# Mutating a Minibinder Against a Caudoviricetes DNA Binding Protein

The target was a DNA binding protein, or possibly one domain of it, from unclassified Caudoviricetes.

Target sequence: MSEQTPYPQNRRLADARDDILTVHEFLDWCESQDIVLATPDDRDRLVKISEDTVTLVERSFGIDSAAVEAERRAMLESLRRPA

Starting binder sequence: DFIRYLLYMLQYYLLKALGGDLEIIEEAIEIVEELMKEISPEDQKIFKKLYNLLERYRKIAEEEIEEEEQ

A model of the two together, with the target as the first chain:
Amino acid sequence: MSEQTPYPQNRRLADARDDILTVHEFLDWCESQDIVLATPDDRDRLVKISEDTVTLVERSFGIDSAAVEAERRAMLESLRRPA
Amino acid sequence: DFIRYLLYMLQYYLLKALGGDLEIIEEAIEIVEELMKEISPEDQKIFKKLYNLLERYRKIAEEEIEEEEQ
């Protein structure tokens, strides 16, 4: 018998939603100024990040984007009712 | 230039500051304060939001340090 009463990753996402949007608003503003997110590589050279910005920002808040998606699928499945 | 340098620094420190390191959070706050002196009033809204966000995280980080002290 498996029940998923809490969805902890989606709870974290919901709790941080306004802050996450604020960070995205800032990153979007930077992009409009031709300042794209970059990170030092192993040799301290700045390279444009290849990672998806949504995933990176969520991970910075301690949120695993894959876990959020898996929980969303479980929520939808829990609402399905076979006749 | 100096504003672009600060913006790159803020991108870096902001994303690391969300992990809760007080020293990094304080550095990010200083960068936001400096940028607000230089950024046009029409754009300051986002920097005020970042400031308020970082101050909340600073208080959380300070509380965690106080809990760890004996």
């Amino acid at each position: 018998m498996s029940e998923q009463t809490p969805y902890p990753q989606n709870r974290r996402l919901a709790d941080a939603r306004d802050d996450i949007l604020t960070v995205h608003e800032f990153l979007d503003w930077c992009e409009s100024q031709d300042i794209v997110l970059a990170t030092p590589d192993d040799r301290d050279r700045l390279v444009k990040i290849s990672e998806d910005t949504v995933t990176l920002v969520e991970r910075s808040f301690g949120i695993d984007s894959a876990a959020v998606e898996a929980e969303r699928r479980a929520m939808l499945e829990s609402l399905r009712r076979p006749a | 230039d100096f504003i672009r340098y600060l913006l790159y620094m803020l991108q870096y420190y902001l994303l690391k500051a969300l992990g809760g390191d007080l020293e990094i959070i304080e550095e990010a706050i200083e960068i936001v304060e400096e940028l607000m002196k230089e950024i046009s009033p029409e754009d300051q809204k986002i920097f005020k939001k970042l400031y308020n966000l970082l101050e909340r995280y600073r208080k959380i980080a300070e509380e965690e340090i106080e809990e760890e002290e004996q």

Every structure and binding effect described here was computed rather than measured.

## Candidate 1

Binder mutations aspartate 1 to asparagine and isoleucine 46 to proline were evaluated together. This candidate was predicted to bind more strongly than the starting design and became the parent sequence, the best design so far. Position 1 made no lasting target contact in either form. Ile46 had packed against target Thr22, Glu25 and Phe26, whereas proline only grazed Phe26. The contacts did not explain the gain, although proline may have stiffened its loop.

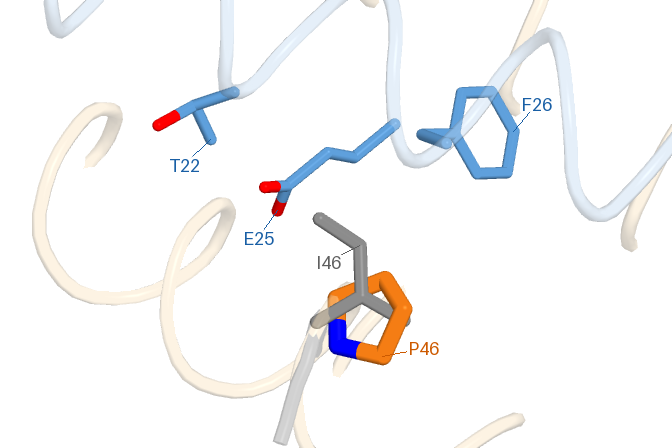
Isoleucine 46 to proline beside target Thr22, Glu25 and Phe26, with the old side chain gray, the new one orange and target residues blue. The close-ups each come from a single predicted structure, whose polar contacts are dashed; the text goes by what most predictions agree on, which may be fewer bonds.

## Candidate 2

The modeled complex suggested that glutamine 11 to phenylalanine with leucine 15 to isoleucine loosened binding, so the parent sequence was kept. Phe11 reached target Thr39, Ile49 and Leu56 but left Cys30. Position 15 exchanged target Leu37 and Leu56 for Ser60. A broader hydrophobic footprint at position 11 apparently could not offset these changes.

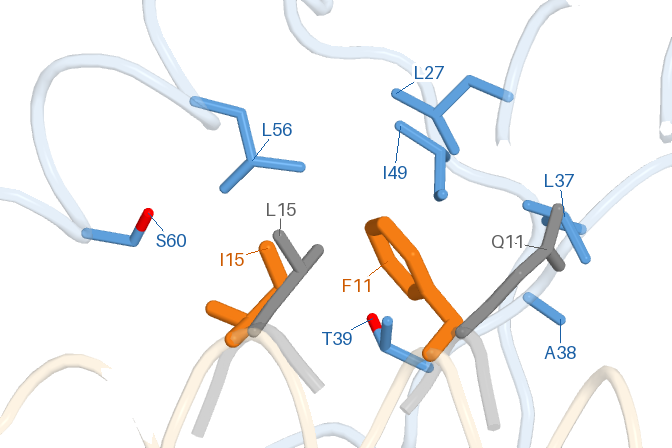
Glutamine 11 to phenylalanine and leucine 15 to isoleucine, near target Leu27, Leu37, Leu56 and Ser60.

## Candidate 3

Bearing leucine 7 to methionine and glutamine 11 to aspartate, the binder was predicted to bind less strongly. Position 7 traded target Phe26 for Cys30. Gln11 had rested against target Phe26, Leu27, Cys30 and Leu37, which the shorter aspartate only brushed. A charge probably suited these nonpolar surroundings poorly.

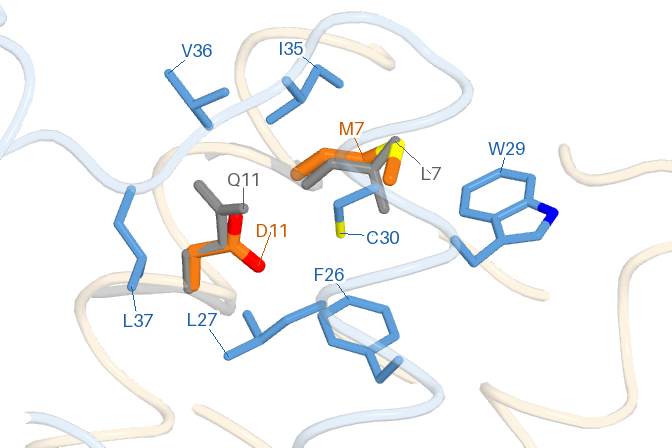
Leucine 7 to methionine and glutamine 11 to aspartate, with target Phe26, Trp29, Cys30 and Leu37.

## Candidate 4

Under glutamine 11 to isoleucine and aspartate 43 to isoleucine, predicted binding was impaired. Ile11 retained target Leu27 and Cys30 but lost Phe26 and Leu37, and position 43 largely withdrew from target Trp29. Added hydrophobicity seemed a poor substitute for glutamine's reach.

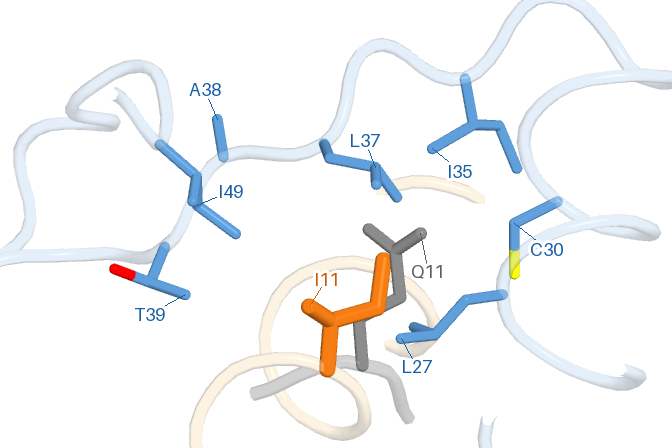
Glutamine 11 to isoleucine among target Leu27, Cys30, Ile35 and Leu37.

## Candidate 5

Binding was evaluated for tyrosine 8 to isoleucine with leucine 18 to phenylalanine, which together helped in the prediction and gave the new parent sequence. Ile8 kept tyrosine's contacts with target Ile35 and Leu46. Phe18, in the loop after the first helix, retained target Ser60 and Phe61, added Val23, and hydrogen-bonded to Ser60 through its backbone. Binder Tyr5, Met9 and Tyr12 also gained contacts. The larger ring plausibly filled its hydrophobic site better, but neither mutation was tested alone.

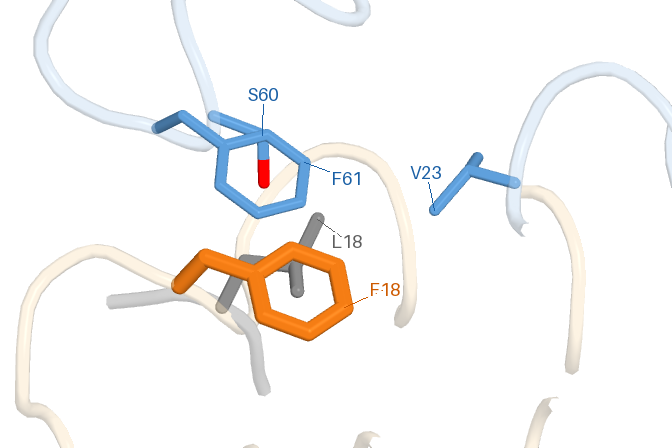
Leucine 18 to phenylalanine beside target Val23, Ser60 and Phe61.

## Candidate 6

The binder was modified through glutamine 11 to lysine and alanine 17 to lysine, and its predicted affinity fell sharply. In the parent sequence, Gln11 both packed and hydrogen-bonded to the backbone of target Val36. Lys11 did neither, merely skimming target Ala38, Thr39 and Pro40. Position 17 lost its backbone hydrogen bond to target Ser60, and the whole binder shifted, perhaps to avoid burying a charge.

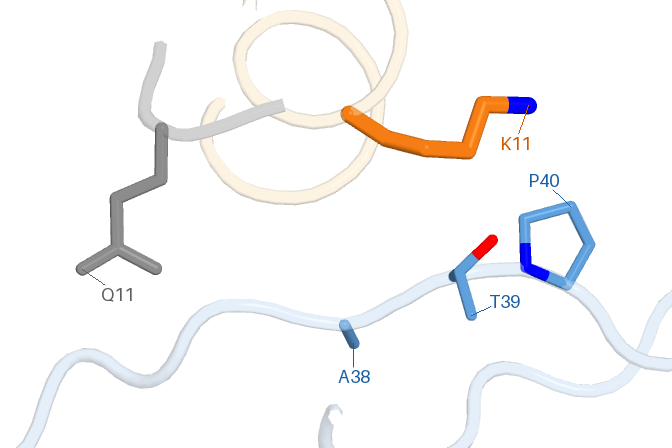
Glutamine 11 to lysine near target Ala38, Thr39 and Pro40, with the old binder overlaid on the new pose.

## Candidate 7

Leucine 15 to glutamine and aspartate 43 to asparagine were evaluated next. This candidate was expected to bind more weakly than the parent sequence. Asn43 still packed against target Trp29. Gln15 kept the backbone hydrogen bond to target Ser60 but gave up Leu37, Leu56 and Val57, suggesting that this aliphatic patch needed a nonpolar partner.

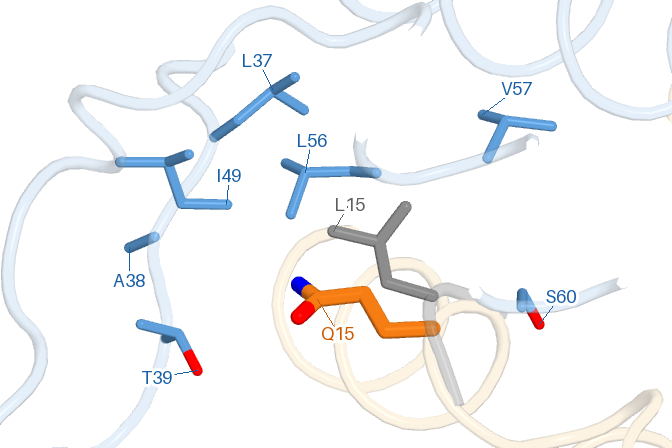
Leucine 15 to glutamine, with target Leu37, Leu56, Val57 and Ser60.

## Candidate 8

Modeling suggested that leucine 7 to tryptophan with alanine 17 to threonine greatly loosened binding. Trp7 kept target Phe26, Trp29 and Ile35 and added Cys30, but Thr17 lost the hydrogen bond to target Ser60. Binder Arg4, Gln11 and Leu14 also lost interactions. Extra bulk at either position may have unsettled the first helix.

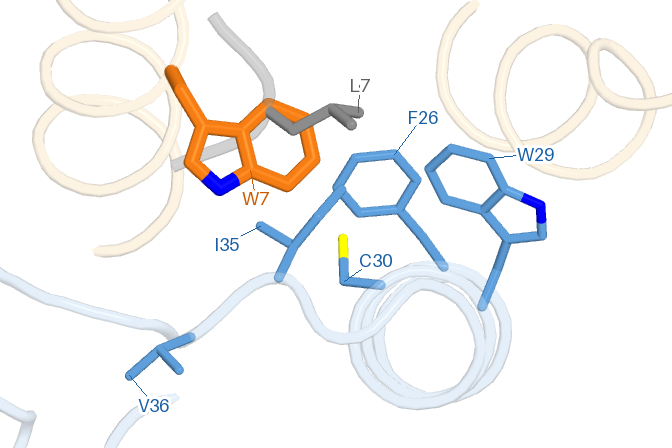
Leucine 7 to tryptophan against target Phe26, Trp29, Cys30 and Ile35.

## Candidate 9

With leucine 7 to valine and phenylalanine 47 to glutamate, the binder bound less strongly in the model. Like methionine earlier, Val7 touched target Cys30 instead of Phe26. Glu47 still met target Phe26 and Trp29, but presented a carboxylate to these aromatic rings. Either change could have been costly.

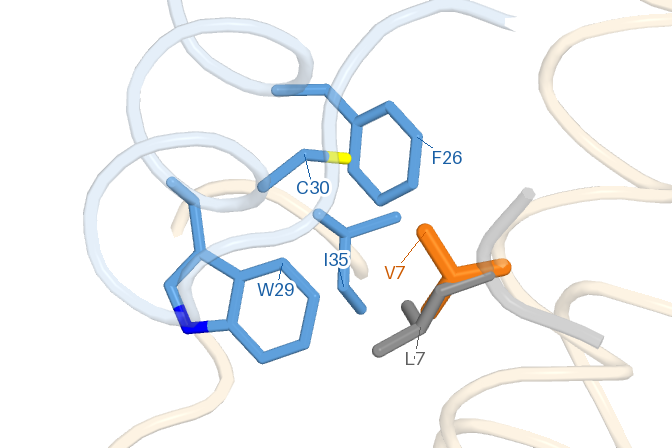
Leucine 7 to valine near target Phe26, Trp29, Cys30 and Ile35.

## Candidate 10

Computed binding under isoleucine 8 to glutamate and leucine 50 to isoleucine was impaired. Glu8 kept target Leu46 but lost Ile35, while Ile50 kept target Phe26 and added Thr22. Binder Leu7 and Gln11 both lost Phe26. Placing a charge beside aliphatic residues was the likelier cause.

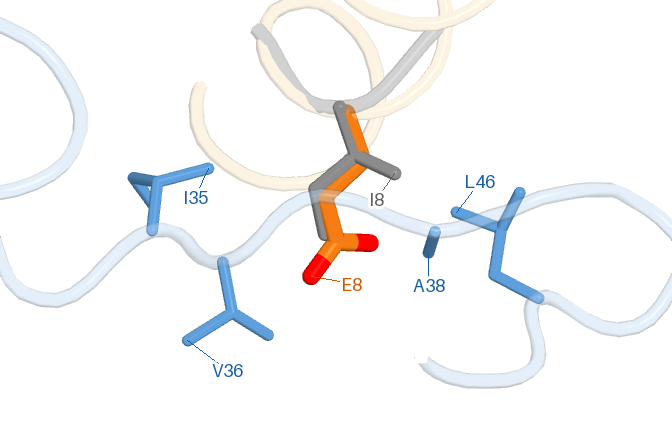
Isoleucine 8 to glutamate, with target Ile35, Val36, Ala38 and Leu46.

## Candidate 11

Binding was evaluated for leucine 7 to asparagine with phenylalanine 18 to tyrosine, a pair that hurt predicted affinity. The small, polar Asn7 retained only target Ile35, abandoning Phe26 and Trp29. Tyr18 packed against the same residues as phenylalanine, but backbone hydrogen bonds to target Ser60 disappeared at binder positions 14, 15, 16 and 18. Both ends of the helix thus seemed less well anchored.

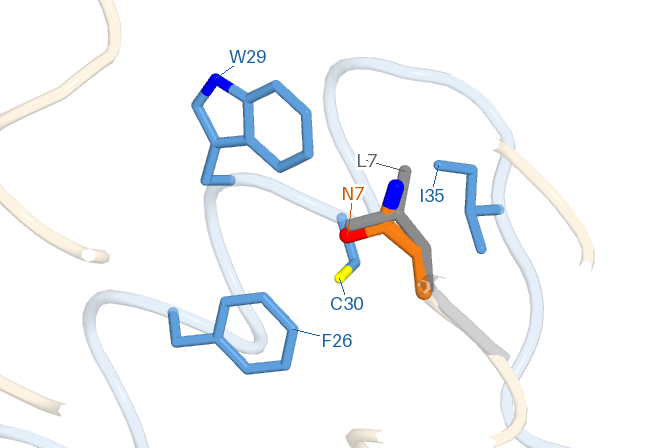
Leucine 7 to asparagine beside target Phe26, Trp29, Cys30 and Ile35.

## Candidate 12

Tyrosine 5 to isoleucine and leucine 10 to tryptophan were introduced, and modeled affinity fell steeply. Ile5 lost tyrosine's contact with target Leu46. Trp10 packed only against target Phe26, as leucine had, so its bulk brought no new partner. Binder Met9 left target Pro40, and two hydrogen bonds to Ser60 were lost, possibly because the helix sat less snugly.

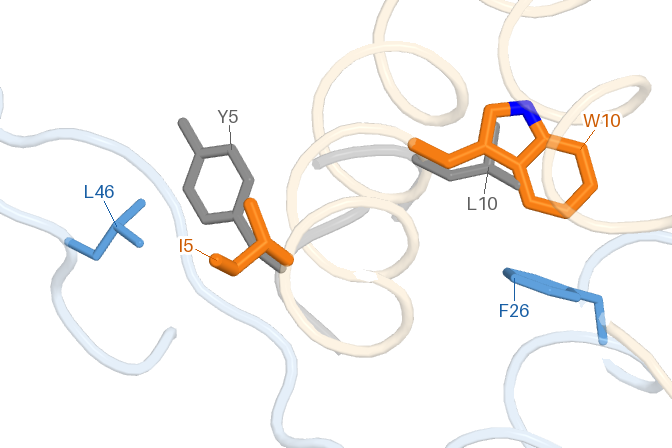
Tyrosine 5 to isoleucine and leucine 10 to tryptophan, with target Phe26 and Leu46.

## Candidate 13

Leucine 10 to glutamate was evaluated with lysine 49 to glycine. This candidate was predicted to bind far more weakly than the parent sequence. Glu10 lost target Phe26. Lys49 had packed against target Thr22 and formed a salt bridge with Glu25, whereas glycine scarcely reached Thr22 and could not pair with Glu25. Glycine may also have destabilized the binder's fourth helix.

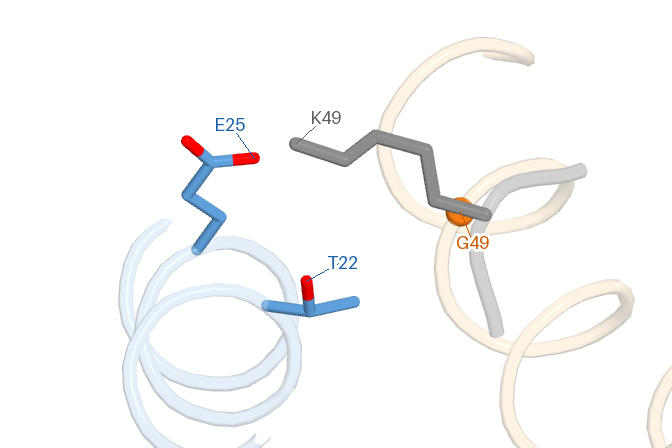
Lysine 49 to glycine opposite target Thr22 and Glu25.

## Candidate 14

The model indicated that tyrosine 5 to phenylalanine with leucine 15 to alanine loosened binding substantially. Phe5 lost target Leu46 despite retaining an aromatic ring. Ala15 preserved the backbone hydrogen bond to target Ser60 but no longer reached Leu37, Leu56 or Val57. Since isoleucine and glutamine had also lost contacts here, leucine's shape probably mattered alongside its hydrophobicity.

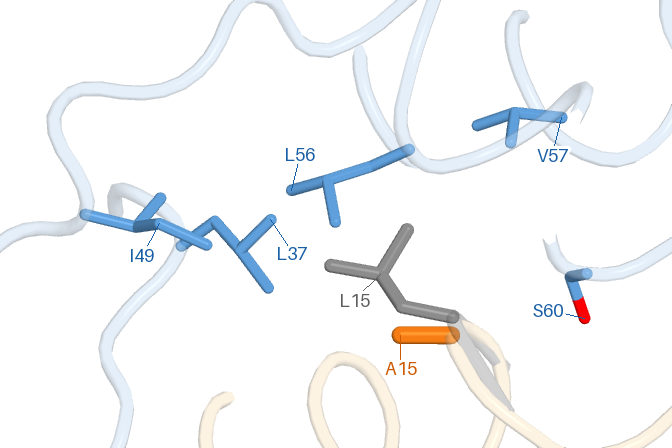
Leucine 15 to alanine facing target Leu37, Leu56, Val57 and Ser60.

## Candidate 15

Bearing isoleucine 8 to leucine and methionine 9 to proline, the binder was expected to bind much less strongly. Leu8 made only glancing contact with target Ile35, Val36 and Leu46, and Pro9 lost target Pro40. Proline lacks the amide hydrogen needed for helical hydrogen bonding, so it may have distorted the first helix, consistent with the contacts lost by binder Tyr5, Gln11 and Tyr12.

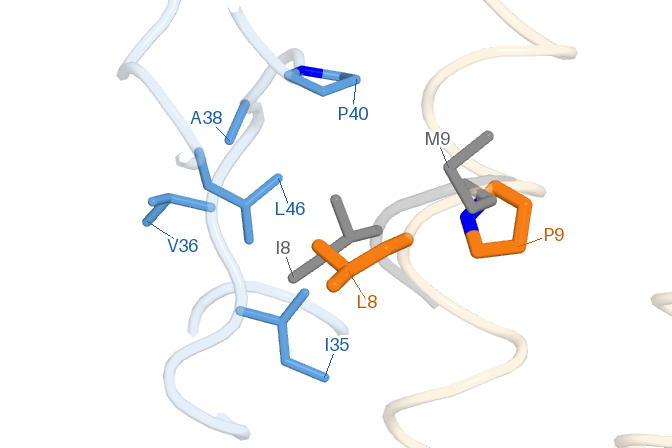
Isoleucine 8 to leucine and methionine 9 to proline, near target Ile35, Val36, Pro40 and Leu46.

## Candidate 16

Under isoleucine 31 to methionine and leucine 50 to serine, predicted binding was improved, and both mutations were retained. Position 31, in the second helix, had no stable target contact before or after. Leu50 had packed against target Phe26, whereas serine only brushed Thr22 and Phe26. Binder Phe18 gained a backbone-to-backbone hydrogen bond with target Ser60, and binder Pro46 met target Trp29. Candidate 10 had gained both without benefit, however, so the contacts left the improvement unexplained.

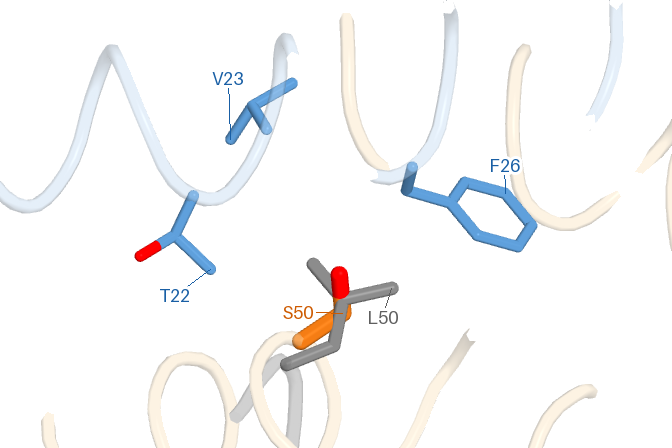
Leucine 50 to serine beside target Thr22, Val23 and Phe26.

## The Final Design

Candidate 16 was the best overall, with a confidently modeled interface and far stronger predicted binding than the starting design. It combined Asn1, Ile8, Phe18, Met31, Pro46 and Ser50.

Final binder sequence: NFIRYLLIMLQYYLLKAFGGDLEIIEEAIEMVEELMKEISPEDQKPFKKSYNLLERYRKIAEEEIEEEEQ

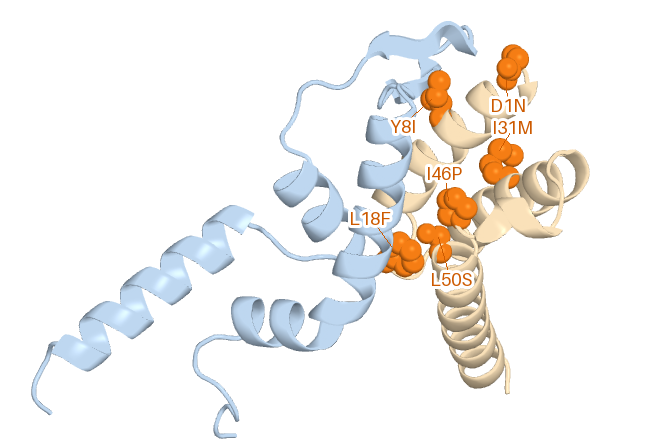
The final complex, with the target pale blue, the binder pale orange and side chains differing from the start as orange spheres.

## What the Predictions Favored

The predictions favored a first helix laid closely along the target's hydrophobic surface. Binder Leu7 and Leu10 covered target Phe26, Ile8 met target Ile35 and Leu46, and Leu15 fitted against target Leu37, Leu56 and Val57. Tyrosine was preferred at binder position 5, and phenylalanine at 18, beside target Val23 and Phe61. Position 11 favored glutamine, which is long, uncharged and able to hydrogen-bond to the target backbone.

Polar interactions completed the modeled interface. Binder Arg4 bonded to the backbone of target Gln33 and Asp34, and the binder backbone from positions 14 to 19 engaged target Ser60. Binder Lys49 and Arg56 formed salt bridges with target Glu25 and Asp19, respectively. Binder positions 46 and 50 did not need large hydrophobic side chains.

Because mutations always came in pairs, individual preferences remained inferences. The predictions nevertheless argued against charges at binder positions 8, 10, 11 and 47, tryptophan at 7 or 10, smaller or polar residues at 7 or 15, enlarging Ala17, and proline or glycine at helical positions 9 and 49.